Side-chain replacements in a minibinder against a tetracycline repressor-like domain

A histidine set between two glutamates marks a largely helical site on the target, a tetracycline repressor-like C-terminal domain-containing protein. The site also offers leucines, methionines and several arginines. None of the binders described here has been made or assayed, so every structure and every effect on binding is a prediction.

Target sequence: MCGGDTALVYAVGHAALQDPDLLQALRAALIEHEVKTIQAMVRRGVERGEVAADNPAVEFVPTQLIGAMRVRHLLEGRFADRDYLTRFLEASVFPALGLAP

Starting binder, 73 residues: MDEEDEDEFEELIRLIYDGWLRDARKFIDFLIRMAKDADPETREKLRRMIEMVREWAEQFEILIDIVLERDRQ

Backbone model:
Amino acid sequence: MCGGDTALVYAVGHAALQDPDLLQALRAALIEHEVKTIQAMVRRGVERGEVAADNPAVEFVPTQLIGAMRVRHLLEGRFADRDYLTRFLEASVFPALGLAP
Amino acid sequence: MDEEDEDEFEELIRLIYDGWLRDARKFIDFLIRMAKDADPETREKLRRMIEMVREWAEQFEILIDIVLERDRQ
């Protein structure tokens, strides 16, 4: 990715807009940052002694949160807003990590 | 919580978010450039992709706000 703007532009050329793999690759680049953020949040809870380092839920937290952020619109016709994400975290993610609401 | 630890965590999250924003802007700018010469059907698909990226930015910012607010408490 160093110097990647030029390579990305060539890869996306006119014909590439019809290529589902290219769209997925571009989306994946943004998701990498989101995963890093979520992993940093979980690691902070582990460092604070709030989350057990071997808690089996730790592996799945990025999938849960990215799923909640991206899938609501598909399922319900509304984008995930602050109220929705807060309720999702409190009902599903925090309990799985052993965190108080 | 140690105020220095809170500042360091917030700085890390902001650095990652700045990277996300930078990549998202490049992505949107590229899509806009391609739309200028595109036929109407392709232009509409590109417009939808741009709107999707904007929605993703809002959702990610909301997540960051929630996490930082909880970290300070």
């Amino acid at each position: 990715m160093c110097g990647g703007d030029t390579a990305l532009v060539y890869a996306v050329g006119h014909a590439a807009l019809q290529d589902p793999d290219l769209l997925q690759a571009l989306r994946a680049a943004l998701i990498e940052h989101e995963v890093k953020t979520i992993q940093a949040m979980v690691r902070r809870g582990v460092e604070r002694g709030e989350v057990a380092a071997d808690n089996p839920a730790v592996e799945f937290v990025p999938t849960q949160l990215i799923g909640a952020m991206r899938v609501r619109h598909l399922l319900e016709g509304r984008f995930a807003d602050r109220d929705y994400l807060t309720r999702f975290l409190e009902a599903s993610v925090f309990p799985a990590l052993g965190l108080a609401p | 919580m140690d105020e220095e630890d809170e500042d360091e965590f917030e700085e890390l999250i902001r650095l990652i978010y700045d990277g996300w924003l930078r990549d998202a802007r490049k992505f949107i700018d590229f899509l806009i450039r391609m739309a200028k010469d595109a036929d109407p059907e392709t232009r509409e698909k590109l417009r939808r992709m741009i709107e999707m990226v904007r929605e993703w930015a809002e959702q990610f910012e909301i997540l960051i706000d929630i996490v930082l607010e909880r970290d300070r408490q």

Target residues are labelled as such, and all others belong to the binder. Initially, binder helix 1 lays W20 against target L30, H33 and E34, while helix 2 sets L63 among target I38, M41, L65 and M69. Each design is made from, and compared with, the best one so far, called the template.

The first design combines M1→Q with R33→A and is predicted to be harmless. The loop residue M1 rests against target R48, and glutamine gives up that contact. Position 33, in helix 1, has no stable target partner with either side chain. Both original residues appear dispensable, and the starting binder remains the template.

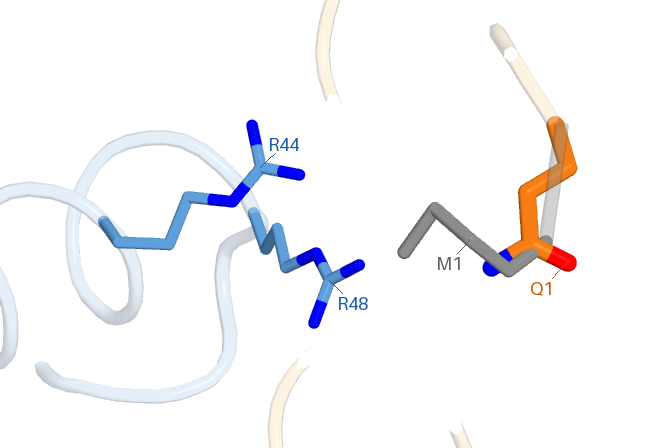
M1→Q near target R44 and R48, with the old side chain in gray, the new one in orange and target residues in blue. Dashes in these pictures mark polar contacts in a single prediction; some don't hold up in repeat predictions, and the text doesn't count them.

F27→Q, in helix 1, is predicted to diminish binding. Like the phenylalanine, glutamine lies against target L26 and L30, and it adds a hydrogen bond to the backbone of the former. That bond probably cannot repay the cost of exchanging a broad nonpolar ring for an amide between two leucines.

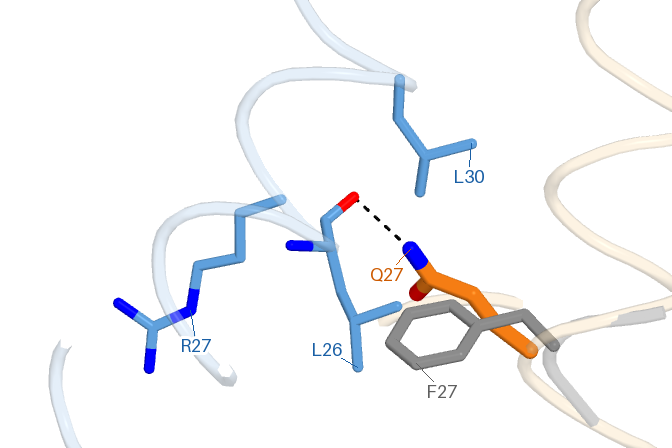
F27→Q beside target L26, R27 and L30.

With T42→K, in helix 2, the design is inferior by the score. Neither side chain engages the target steadily. Elsewhere, W20 loses its hydrogen bond and packing with target E34 while F27 gains neighbours, but the contacts do not reveal how position 42 would cause this.

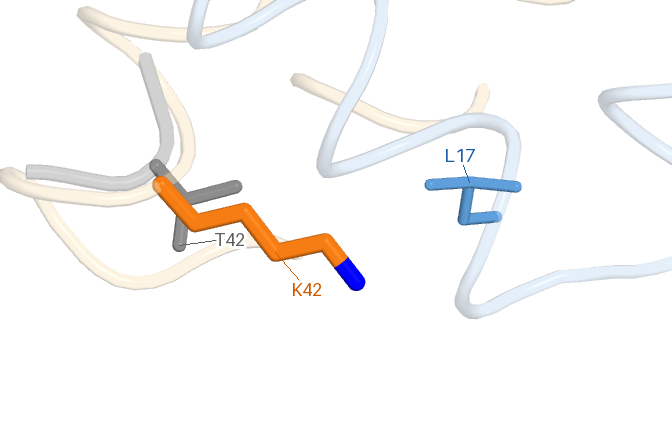
T42→K shown with target L17.

M1→F leaves predicted binding about the same. The ring finds no lasting partner, and methionine's contact with target R48 again disappears, supporting the view that this terminal contact matters little. The replacement is not kept.

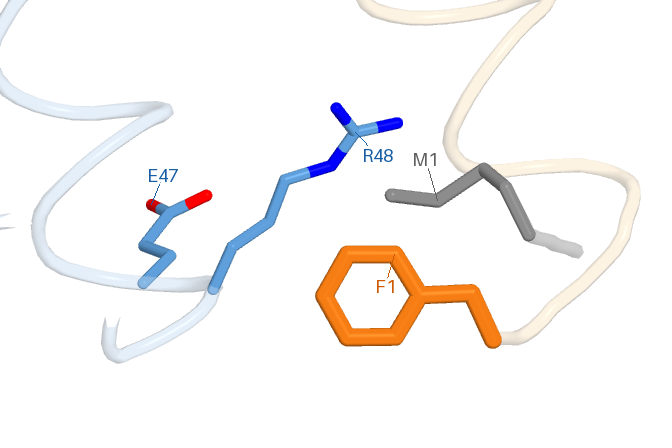
M1→F near target E47 and R48, with the old binder laid onto the new pose.

Pairing M1→S with F27→M gives a design level with the template by the score. Serine lets go of target R48, whereas methionine maintains the contacts with target L26 and L30. A flexible nonpolar chain seems adequate for these two leucines in this pose. The template is unchanged.

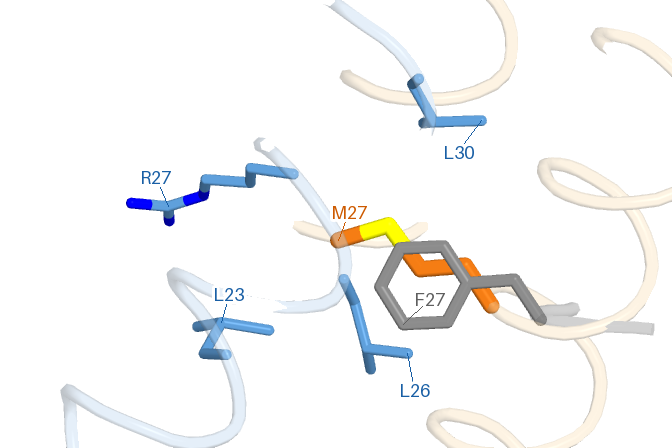
F27→M among target L23, L26, R27 and L30.

E69→K, in helix 2, is predicted to be harmless. It trades a salt bridge with target R82 for two positive charges close together, normally an unfavourable exchange. However, binder D65 now pairs with that arginine, which may compensate. The lysine is not carried forward.

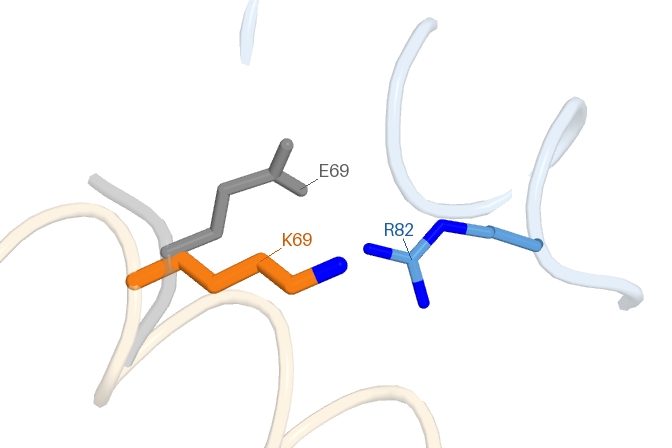
E69→K next to target R82.

I16→Q, in helix 1, is predicted to boost binding. Isoleucine leans on target H33 and K36, while glutamine instead hydrogen-bonds to target T37. An amide plausibly suits this polar stretch better than a hydrocarbon does. Nearby packing also rearranges, with I13 and I64 meeting target M41 as L63 leaves it and reaches target L89. This design becomes the template.

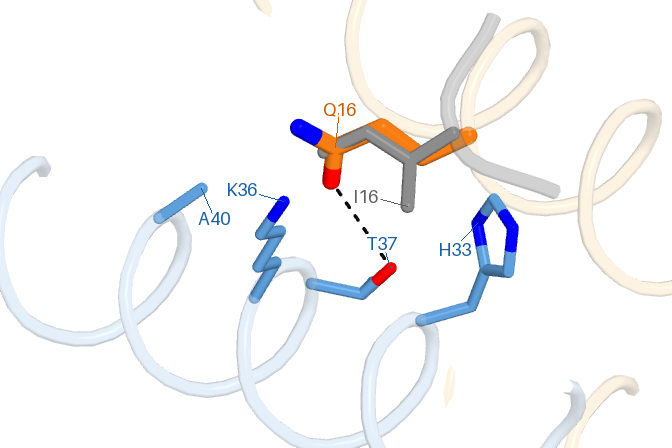
I16→Q with target H33, K36, T37 and A40.

Together, F9→D and R70→M are predicted to be very harmful. In helix 1, F9 covers target M41 and R44; aspartate keeps only the arginine and brings a negative charge near target E47. In helix 2, methionine preserves R70's contact with target F94 and adds target E90, but loses the hydrogen bonds to the backbone of target A100 and P101. Either replacement could account for much of the decline.

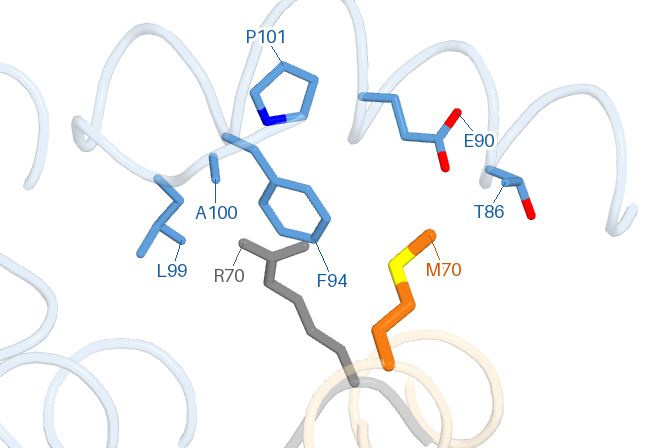
R70→M amid target T86, E90, F94, L99, A100 and P101.

The helix 2 pair M49→L and M52→N is superior by the score. Neither methionine has a stable target contact, nor does the new leucine, and the asparagine only grazes target F79. The binder shifts, however, bringing D23 against target H33 and both F27 and F30 against target L23. The benefit may come from this reseating and cannot be assigned to one replacement. Both enter the template.

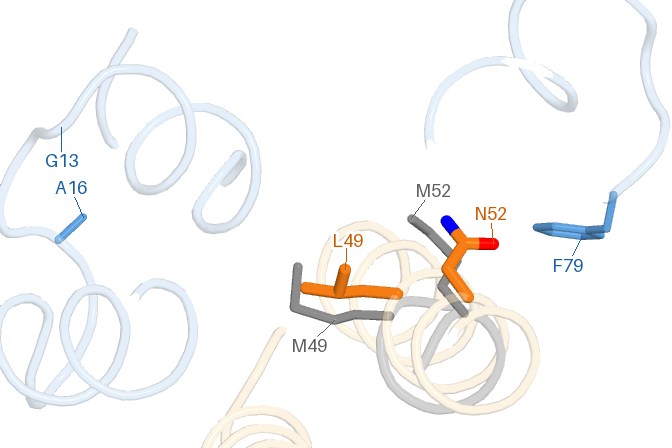
M49→L and M52→N near target G13, A16 and F79.

F60→L with V67→T, both in helix 2, is predicted to diminish binding sharply. F60 sits against target E34, T37 and M69, which the smaller leucine scarcely reaches. Threonine meets target M41 as valine does, but places a hydroxyl by a nonpolar side chain. The pose moves, and W20 loses its hydrogen bond to target E34. An underfilled interface centre is a likely cause, though the threonine may contribute.

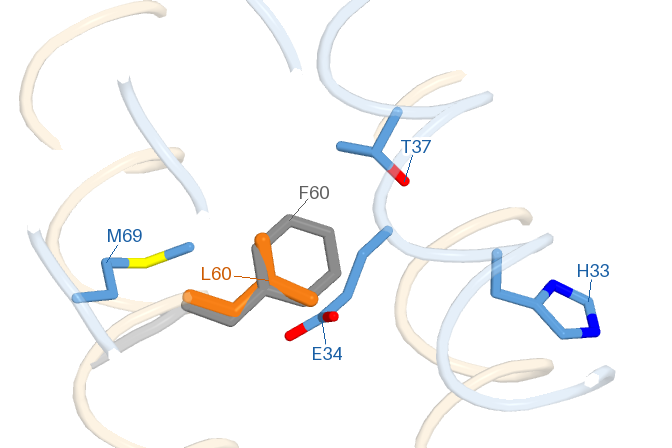
F60→L facing target H33, E34, T37 and M69.

R33→K makes no appreciable difference by the score and is not retained. The positive charge is conserved, and neither residue holds on to the target, in keeping with the earlier tolerance of alanine here.

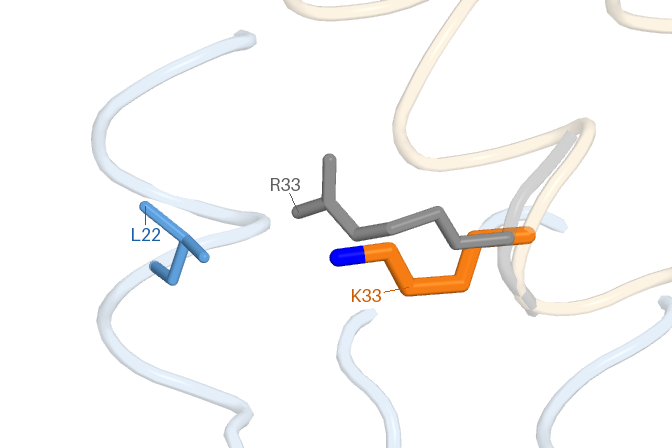
R33→K shown with target L22.

In helix 1, W20→Y and M34→R are jointly predicted to be helpful. Tyrosine keeps tryptophan's packing with target L30, H33 and E34 and a hydrogen bond to that glutamate, giving up the one to the leucine's backbone. Arginine forms a salt bridge with target D19, where methionine had no steady partner in the template. As the pose adjusts, F27 leaves target L23 and spreads over target L22, A25 and A29. The charge pair and the wider packing may both help, and the two replacements are carried forward.

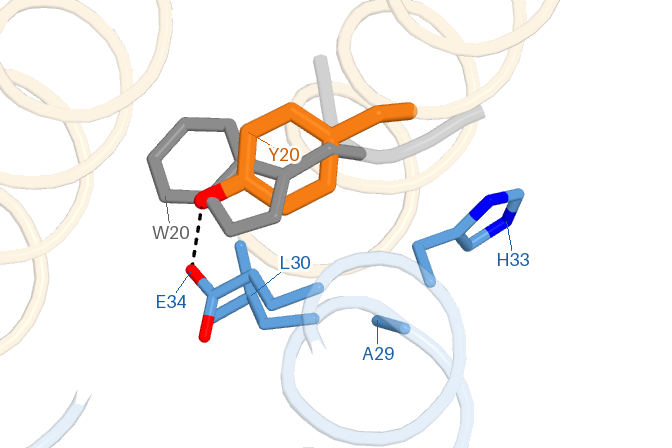
W20→Y against target A29, L30, H33 and E34.

A design bearing N52→A and F60→Y is inferior by the score. In the present template, N52 contacts target Y10 and F79 and hydrogen-bonds to the backbone of the former; alanine does none of this. Tyrosine at position 60 gains a hydrogen bond to target T37 but loses touch with target I38. The cost could lie in the missing amide, in a hydroxyl added to a snug site, or in both.

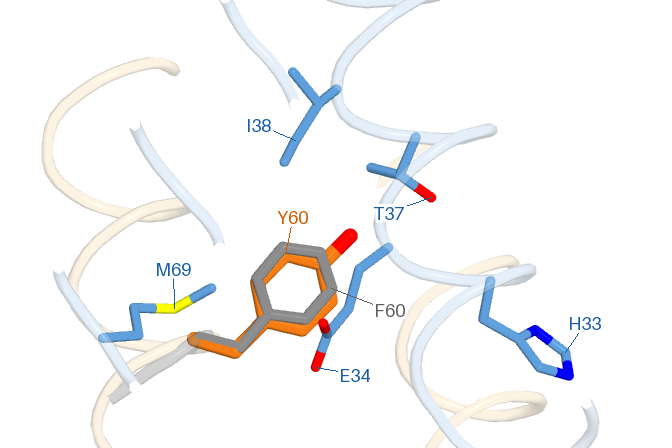
F60→Y with target H33, E34, T37, I38 and M69.

F60→H plus I64→S is predicted to be harmful. Histidine stays by target E34 and T37 and picks up target H33, but abandons the nonpolar target I38 and M69. One turn along helix 2, serine only brushes target T37, on which isoleucine rests. Q16 also switches its hydrogen bond from target T37 to target H33. Reduced hydrophobic bulk at the centre is a reasonable explanation.

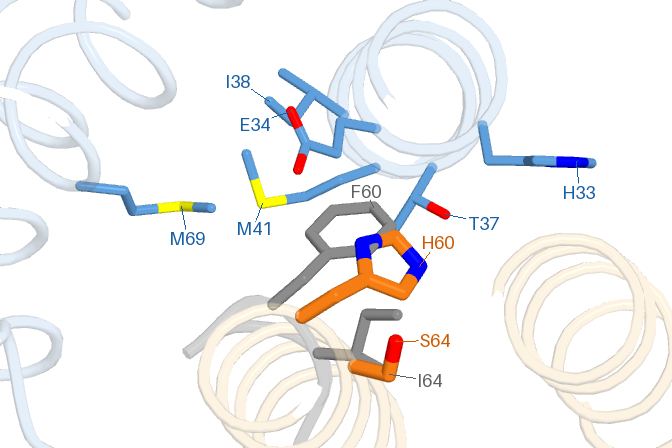
F60→H and I64→S beside target H33, E34, T37, I38, M41 and M69.

Combining F27→M with L49→V is predicted to diminish binding. F27 now spans target L22, A25, L26, A29 and L30, of which methionine keeps only L26 and L30. Valine contacts target V12 in place of leucine's partner, target L22. Methionine may have been tolerated earlier because the ring then covered less surface, although the valine could equally be responsible here.

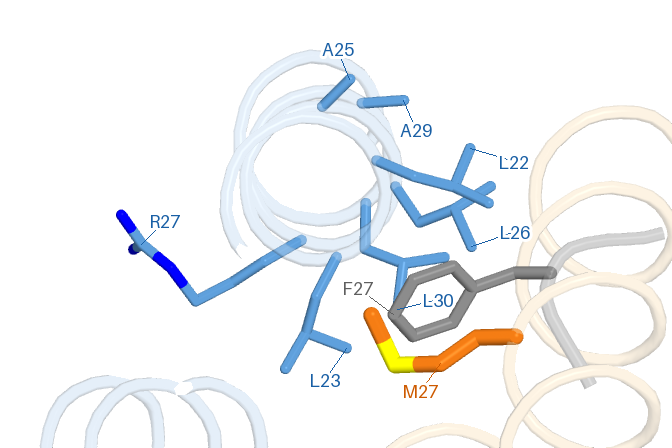
F27→M over target L22, A25, L26, A29 and L30.

By the score, F27→Q with R48→Q is inferior to the template. Glutamine at position 27 retains just target L26 from the ring's nonpolar patch. In helix 2, binder R48 lies along target T6 and Y10, and the shorter glutamine holds neither. The salt bridge from R34 to target D19 also breaks. The result agrees with that of F27→Q alone, leaving the share of position 48 uncertain.

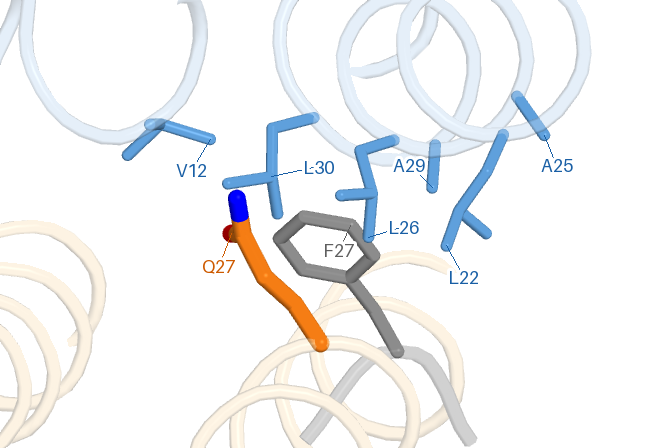
F27→Q near target V12, L22, A25, L26, A29 and L30.

The replacements I13→V and R70→A are predicted to be harmful. Valine, one carbon smaller, hardly reaches target T37 and M41, against which I13 fits from helix 1. Alanine still touches target F94 but cannot make arginine's hydrogen bonds to the backbone of target A100 and P101. Looser packing and lost bonds may each play a part.

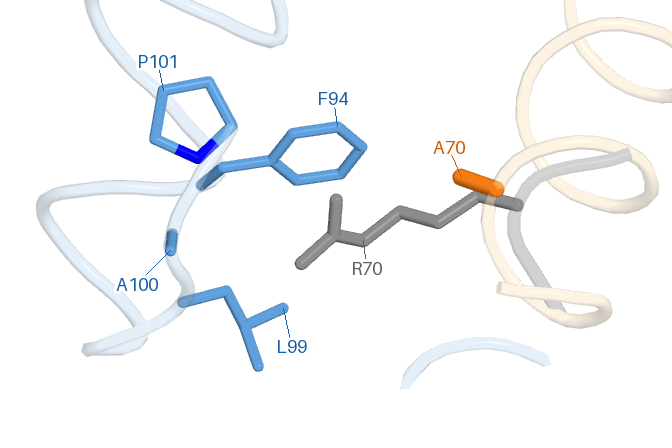
R70→A by target F94, L99, A100 and P101.

F27→I together with K45→L is predicted to diminish binding. Isoleucine is nonpolar, yet it covers only target L26 and L30, and R34 again parts from target D19. In helix 2, leucine contacts target Y10 just as lysine does. The contacts therefore point to the missing ring, though removing the lysine's charge may also matter.

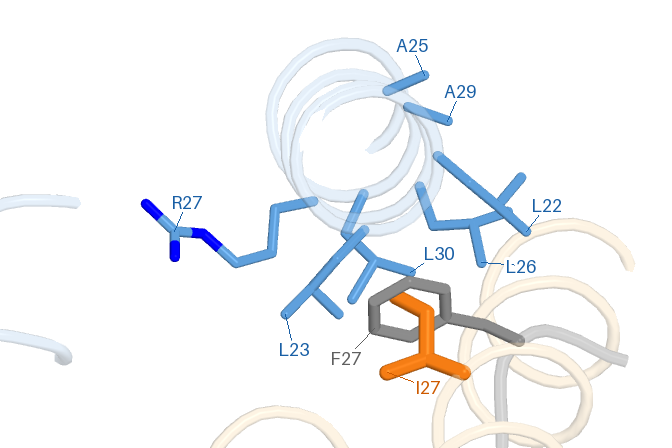
F27→I among target L22, A25, L26, A29 and L30.

The best design overall carries I16→Q, W20→Y, M34→R, M49→L and M52→N. It is far superior to the starting binder by the score, and its interface is modelled with confidence.

Its sequence: MDEEDEDEFEELIRLQYDGYLRDARKFIDFLIRRAKDADPETREKLRRLIENVREWAEQFEILIDIVLERDRQ

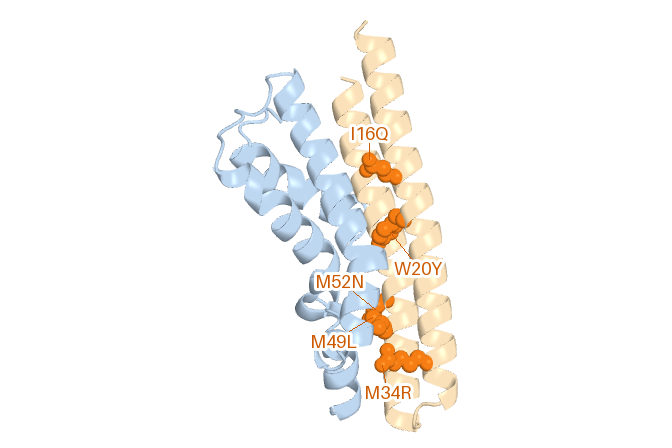
The whole final complex, with the target in pale blue, the binder in pale orange and side chains that differ from the start as orange spheres.

The predictions favour a binder with aromatic anchors bordered by well-placed polar groups. Phenylalanine is preferred at position 27, over the leucines and alanines from target L22 to L30, and at position 60, against target E34, T37, I38 and M69. Between them, an aromatic hydrogen-bond donor at position 20 lies on target H33 and bonds to target E34. The nonpolar F9, I13, L63, I66 and V67 extend the packing across target M41 and L89.

The favoured polar contacts are Q16 with target T37, R34 with target D19, N52 with the backbone of target Y10, and R70 with the backbone of target A100 and P101. Of these, only Q16 is supported by a single replacement. Positions 1, 33 and 69 tolerate the changes tried. The predictions argue against glutamine at position 27 and lysine at position 42 and, from paired replacements, against smaller or more polar residues at position 60, aspartate at position 9 and removal of the arginine at position 70.